User: The target is a bacterial NIF system FeS cluster assembly NifU C-terminal domain-containing protein.

Target sequence: MQSLENRVIELMQTLRPYLQEDEGDIEFVRFEDETSVLEVRFLGNCKTCPLSAMTLRAGIERYLLARIPEIRRVESVP

Starting minibinder: PRRLVRALRDFVRDTKELVDNYHPSKAIKRLFLHIYETLLKDIQKAIEENEGDEDAVRYMKRLKKDMIAMYNYILRLIQ

Backbone model:
């Protein structure tokens, strides 16, 4: 059985090229076991854009939650 | 599949808001097309796994139709 962290990182790899096309990126930070919150970090041009918050909520979070049911919430950190 | 169904319903709603009100780049639109392609496989698998539950299947097929409609909408917006 693949670890939760490895499963998340693998899924995020499929998303990174799209963000990189806009000169941004996203990285795994940590998974908080007690809250089941996944923390990620936007990099580059994505870091401070209001669109990045909506992209996280509408797309990335839904994608990850649908494929990794152990995740309850995804949050971005600075 | 209850968590999956709820997540996909919310996904379709939020995708429409993103596209209509936030004017995402072509790259972000392509990101969402990729996510739709993946999640459409998930809803199809859920339909197949629940074929004995007539009401659940009907609901999931309607959701899949809405997902396909949104996918095609985003695709048309990409030049």

Advisor: All structures and outcomes here come from computed models of the binding interface, not from measurements.

User: In the first round, is the binder predicted to bind the target better with E17Q?

Advisor: No, about the same. Glu17, in the binder's first helix, rests against target Met54, while glutamine finds no lasting partner. That contact seems dispensable, and the starting design remains the running best.

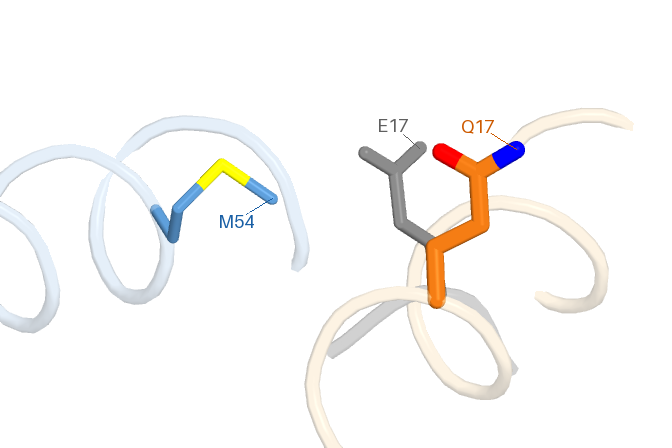
E17Q beside target Met54, with the old side chain gray, the new one orange and target residues blue. Throughout, dashed lines are the polar contacts of just the one model drawn; the discussion ignores those that don't recur across predictions.

User: Can the D10E variant out-bind the running best in the models?

Advisor: No, it ties. Asp10 in the binder's first helix only grazes target Arg62, whereas the longer glutamate forms a salt bridge with it. Binder His34 also gains packing and a hydrogen bond with target Tyr63. The contacts don't explain why these additions bring no benefit.

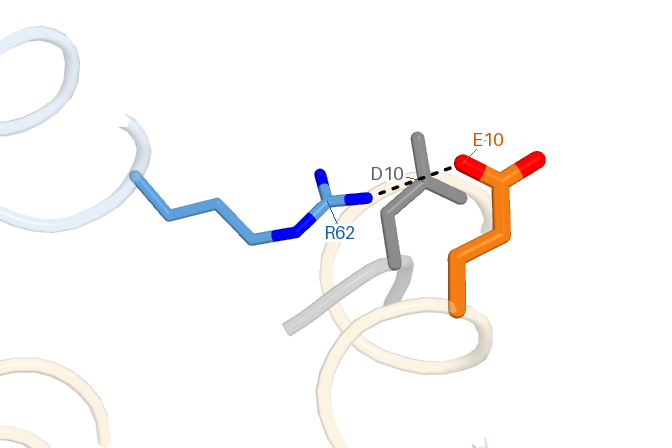
D10E beside target Arg62.

User: Hypothetically, would A27S make predicted binding worse or better?

Advisor: Neither better nor worse. Ala27, early in the binder's second helix, touches target Glu21. Serine keeps that contact and hydrogen-bonds to target Asp22 and the Tyr18 backbone, while binder Tyr22 picks up target Pro50. The new bonds may merely replace bonds to water.

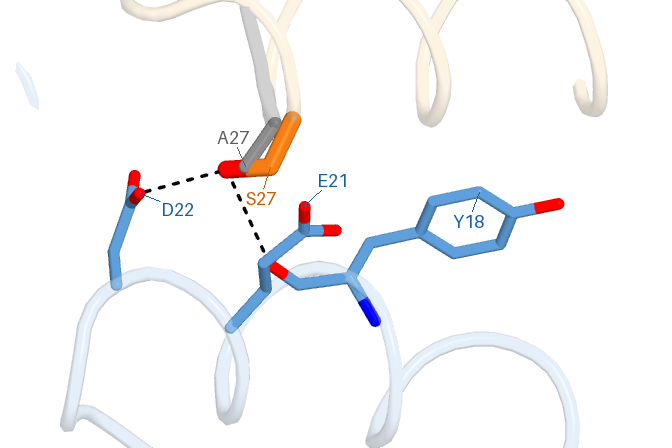
A27S with target Tyr18, Glu21 and Asp22.

User: Describe the change in predicted affinity resulting from L31H.

Advisor: Predicted affinity falls sharply. Leu31, in the binder's second helix, nestles against target Leu15 and Tyr18. With histidine, the binder cannot be placed reliably, so its contacts are unknown. A polar ring probably suits this hydrophobic patch poorly.

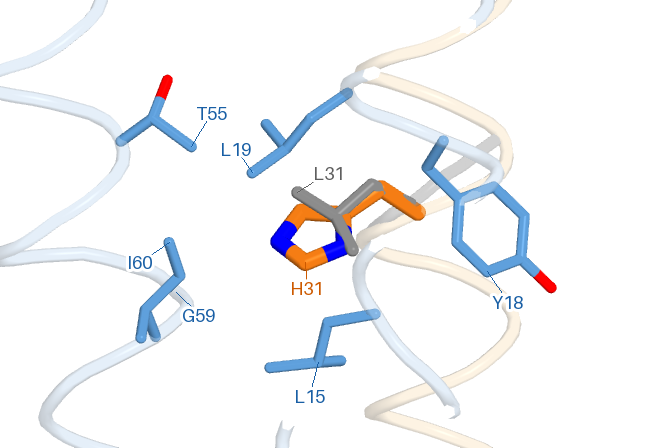
L31H among target Leu15, Tyr18, Leu19, Thr55, Gly59 and Ile60.

User: Does the modelled binder bind better with T38I?

Advisor: No, about the same. At this site in the binder's second helix, threonine and isoleucine both lie against target Tyr63 and Arg67. Both are beta-branched, and the hydroxyl appears unnecessary.

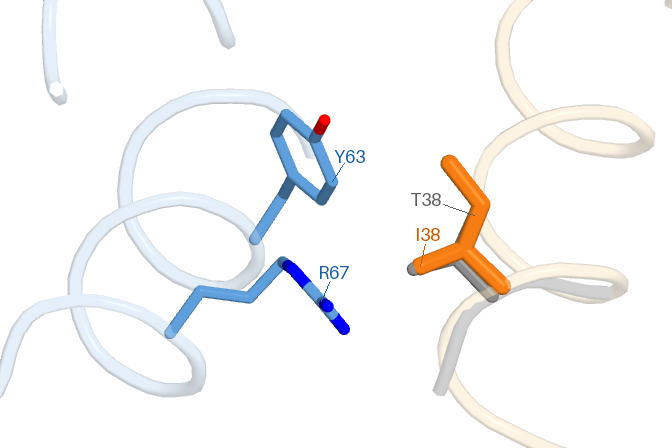
T38I beside target Tyr63 and Arg67.

User: Can the E17I variant be expected to out-bind the running best?

Advisor: No, it ties. Isoleucine only brushes target Met54, which binder Glu17 leans on. Together with the glutamine result, this suggests the position contributes little.

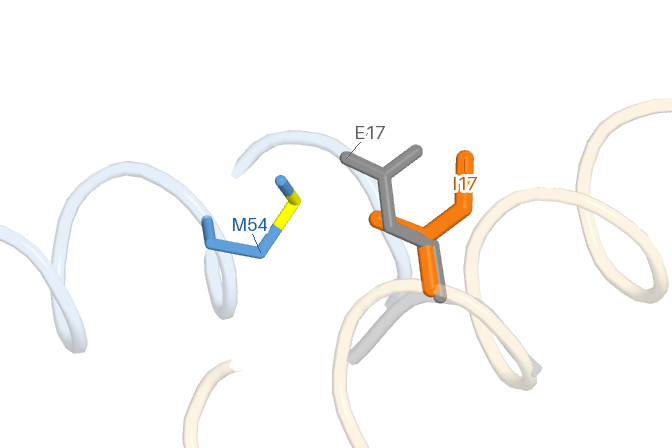
E17I beside target Met54.

User: Would A27I make this binder worse or better at binding, as predicted?

Advisor: Worse. Where binder Ala27 touches only target Glu21, isoleucine also meets Tyr18 and Asp22, but Ser25 in the binder's loop loses its hydrogen bond to target Asp22. Since the smaller serine is tolerated at position 27, the likely problem is nonpolar bulk beside these acidic residues.

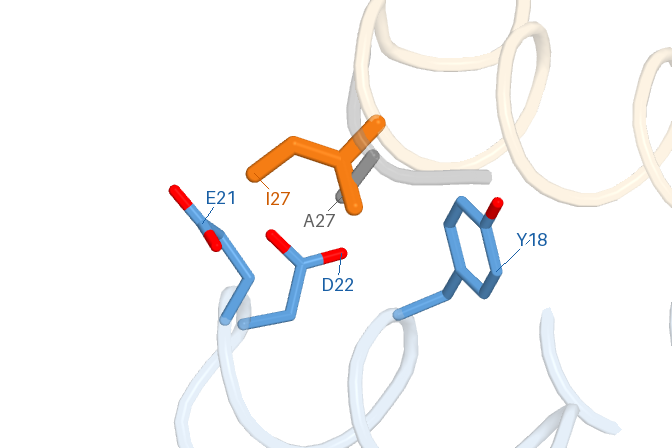
A27I with target Tyr18, Glu21 and Asp22.

User: How does predicted affinity change with L31V?

Advisor: It falls. Valine keeps leucine's contact with target Tyr18 but trades Leu15 for Leu19. Binder Ala27 and His34 gain contacts with target Asp22 and Thr14, respectively, without making up the difference. Valine is probably too short to fill this site.

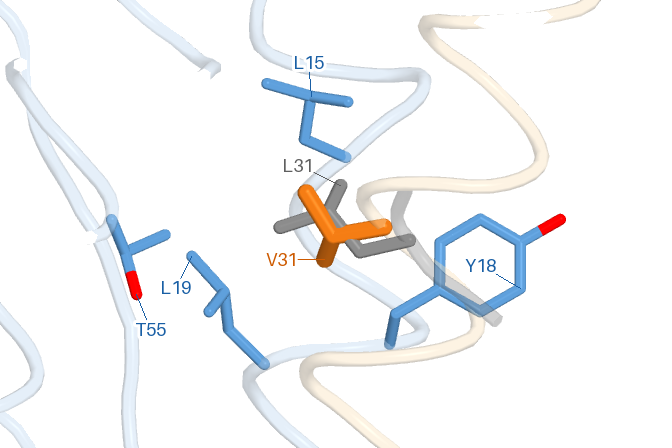
L31V among target Leu15, Tyr18, Leu19 and Thr55.

User: Is the binder predicted to bind better with L18F?

Advisor: Yes, far better. Leu18, in the binder's first helix, touches target Leu51 and Met54. Phenylalanine instead lies across Met54, Thr55 and Ala58, while binder Phe32 gives up its contact with target Thr55. The broad ring plausibly covers this helical surface more fully. L18F is carried forward into the running best.

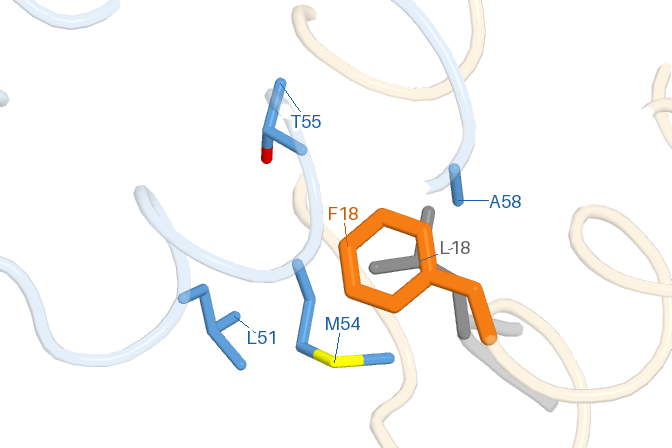
L18F with target Leu51, Met54, Thr55 and Ala58.

User: Can the I35V variant out-bind that new running best in the predictions?

Advisor: No, it falls far short. Ile35, in the binder's second helix, spans target Leu15, Gly59 and Tyr63, and valine retains only Tyr63. Binder Leu31 gains target Leu19, but losing one methyl group probably leaves a gap over the glycine, which has no side chain to fill it.

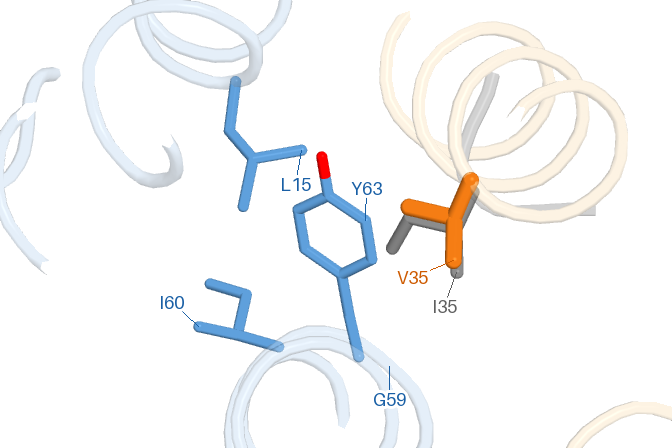
I35V among target Leu15, Gly59, Ile60 and Tyr63.

User: With L18F in place, would A27S make modelled binding worse or better?

Advisor: Neither. Serine again keeps alanine's contact with target Glu21 and adds hydrogen bonds to target Asp22 and the Tyr18 backbone. In both rounds, extra hydrogen bonds bring no clear advantage, so alanine stays.

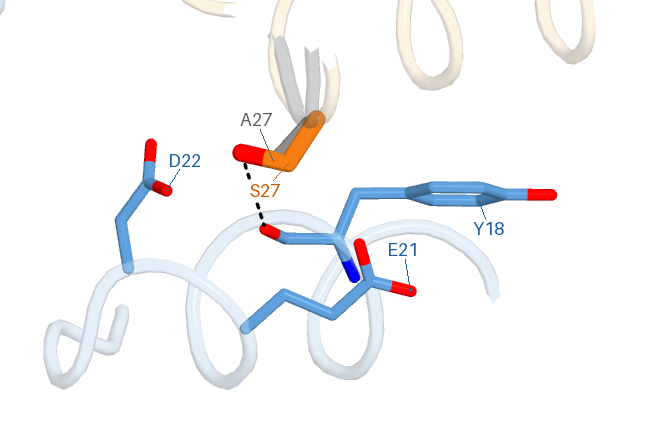
A27S beside target Tyr18, Glu21 and Asp22.

User: Describe what F32L does to predicted affinity.

Advisor: Predicted affinity drops steeply. Phe32, in the binder's second helix, covers target Ala58 and Gly59, while leucine hardly reaches Gly59. These small residues leave a shallow surface that seems to need the ring's reach and flat face.

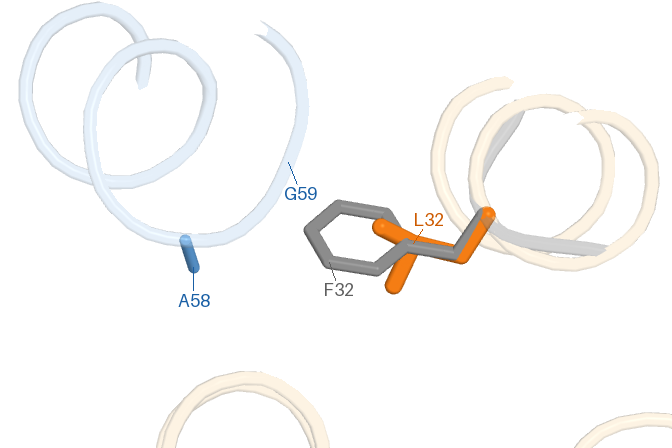
F32L beside target Ala58 and Gly59.

User: Does R30V give better binding in the models?

Advisor: No, far worse. Arg30, in the binder's second helix, lies against target Tyr18 and forms a salt bridge with Glu21. Valine keeps only the tyrosine contact. Binder Tyr22 also loses target Leu51, and binder His34 loses a hydrogen bond to target Thr14, so the missing charge pair may be only part of the cost.

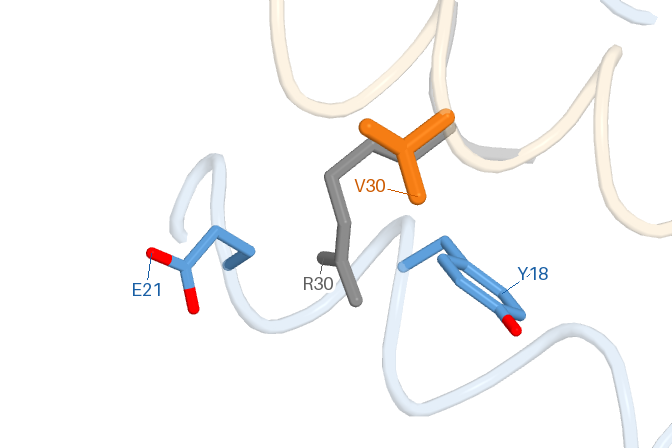
R30V beside target Tyr18 and Glu21.

User: Is the L4W variant expected to out-bind the running best?

Advisor: No, it falls short. Near the start of the binder's first helix, tryptophan touches target Ala66 just as leucine does, while binder Arg3 loses its packing against target Pro69. The large ring may disturb its neighbor without gaining a partner of its own.

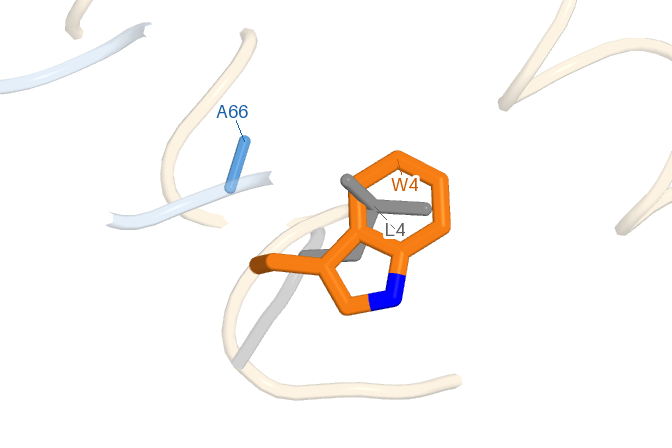
L4W beside target Ala66.

User: Hypothetically, would F11Q weaken or strengthen predicted binding?

Advisor: Neither. Phe11, in the binder's first helix, rests on target Ala58 and Arg62. Glutamine keeps Arg62 and hydrogen-bonds to the Ala58 backbone. Binder Asp14 and Phe18 lose target Ala58, but binder Arg3 and Ala7 gain target Leu65, binder Phe32 regains target Thr55, and binder Arg13 no longer sits near the like-charged target Arg62. These shifts may cancel out.

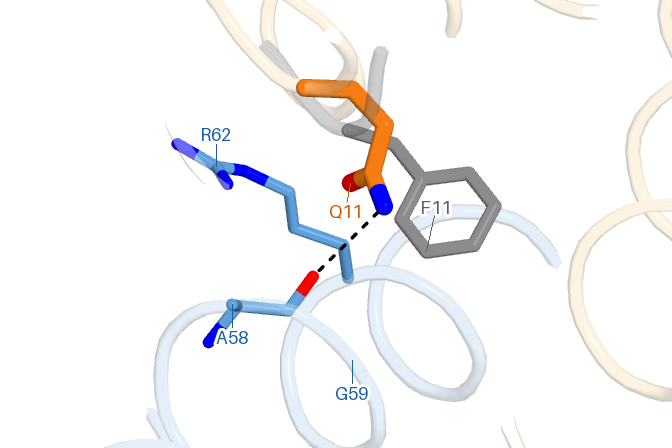
F11Q with target Ala58, Gly59 and Arg62.

User: What happens to predicted affinity with L31M?

Advisor: It rises. Methionine keeps leucine's contacts with target Leu15 and Tyr18 and extends to Leu19 and Ile60. A long, flexible, nonpolar chain seems to fit this pocket in a way that short valine and polar histidine cannot. L31M joins L18F in the running best.

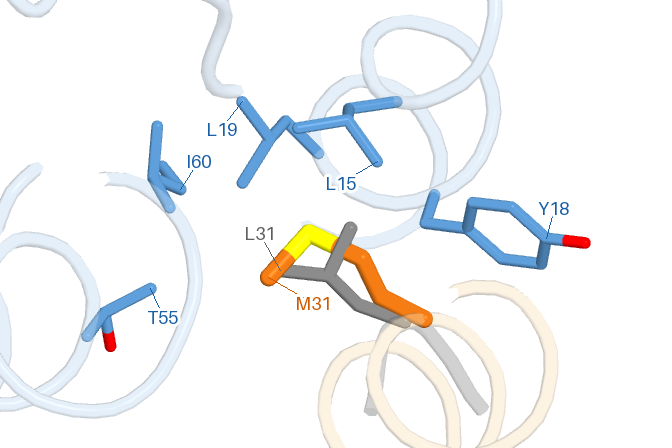
L31M among target Leu15, Tyr18, Leu19, Thr55 and Ile60.

User: Is binding predicted to improve with H34F?

Advisor: No, it stays about the same. His34, in the binder's second helix, touches target Thr14 and Tyr18 and hydrogen-bonds to Thr14. Phenylalanine exchanges that bond for contact with target Leu15, while binder Met31 loses target Leu19. The trade appears even, and histidine stays.

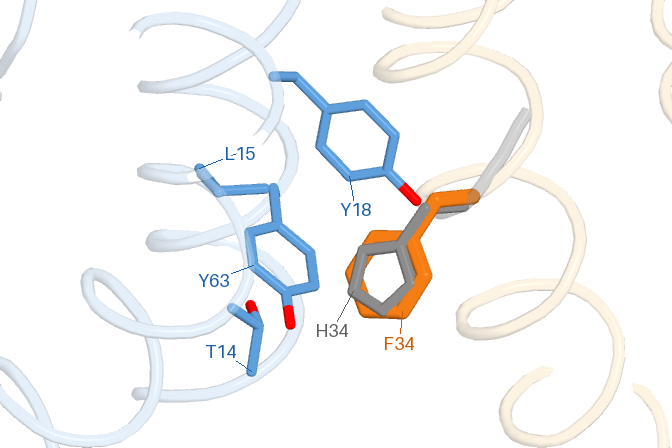
H34F with target Thr14, Leu15, Tyr18 and Tyr63.

User: Can the Y22I variant out-bind the running best, as modelled?

Advisor: No, it falls short. Tyr22, late in the binder's first helix, meets target Leu51 and Met54. Isoleucine keeps only Met54, and binder Met31 loses target Ile60. The aromatic ring may help seat this end of the binder.

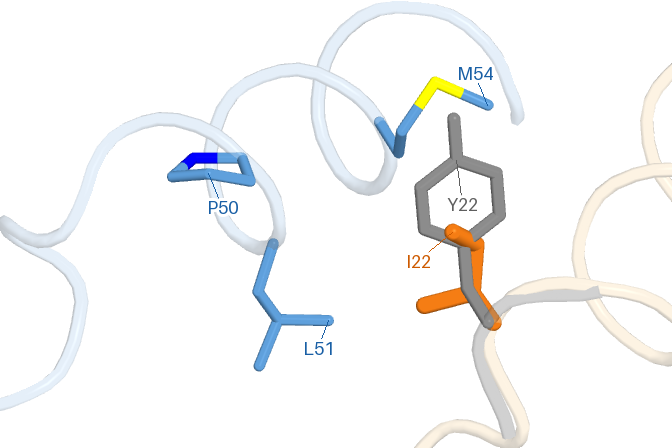
Y22I beside target Pro50, Leu51 and Met54.

User: Would A7I make computed binding worse or better?

Advisor: Better. Ala7, in the binder's first helix, scarcely reaches target Arg62, whereas isoleucine sits against Arg62, Leu65 and Ala66. The larger hydrophobic side chain probably fills space that alanine leaves empty. This replacement is kept.

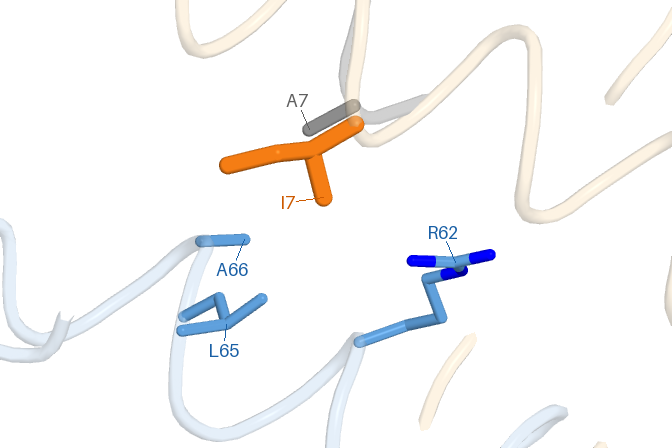
A7I with target Arg62, Leu65 and Ala66.

User: Which design is best overall?

Advisor: The one combining A7I, L18F and L31M. It is predicted to bind far better than the start, with a confidently modelled interface.

Final sequence: PRRLVRILRDFVRDTKEFVDNYHPSKAIKRMFLHIYETLLKDIQKAIEENEGDEDAVRYMKRLKKDMIAMYNYILRLIQ

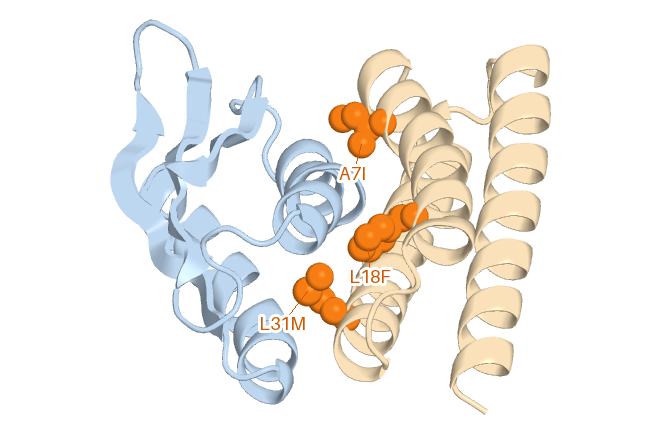
The whole final complex, with the target pale blue, the binder pale orange and the side chains that differ from the start as orange spheres.

User: What does this target want from a binder?

Advisor: The predictions favor well-fitted hydrophobic side chains along the target's helices. On the binder, that means aromatic Phe18 and Phe32 over the target stretch from Met54 to Gly59, flexible Met31 reaching target Leu15, Leu19 and Ile60, Ile35 over target Gly59, and Ile7 beside target Leu65 and Ala66. They also favor keeping binder Tyr22, positively charged Arg30 opposite target Glu21, and a small residue at binder position 27.

They disfavor smaller side chains at binder positions 22, 31, 32 and 35, a polar ring at 31, valine at 30, and extra bulk at 4 or 27. Binder positions 10, 11, 17, 34 and 38 tolerate the replacements tried, and an added hydrogen bond or salt bridge does not by itself assure higher predicted affinity.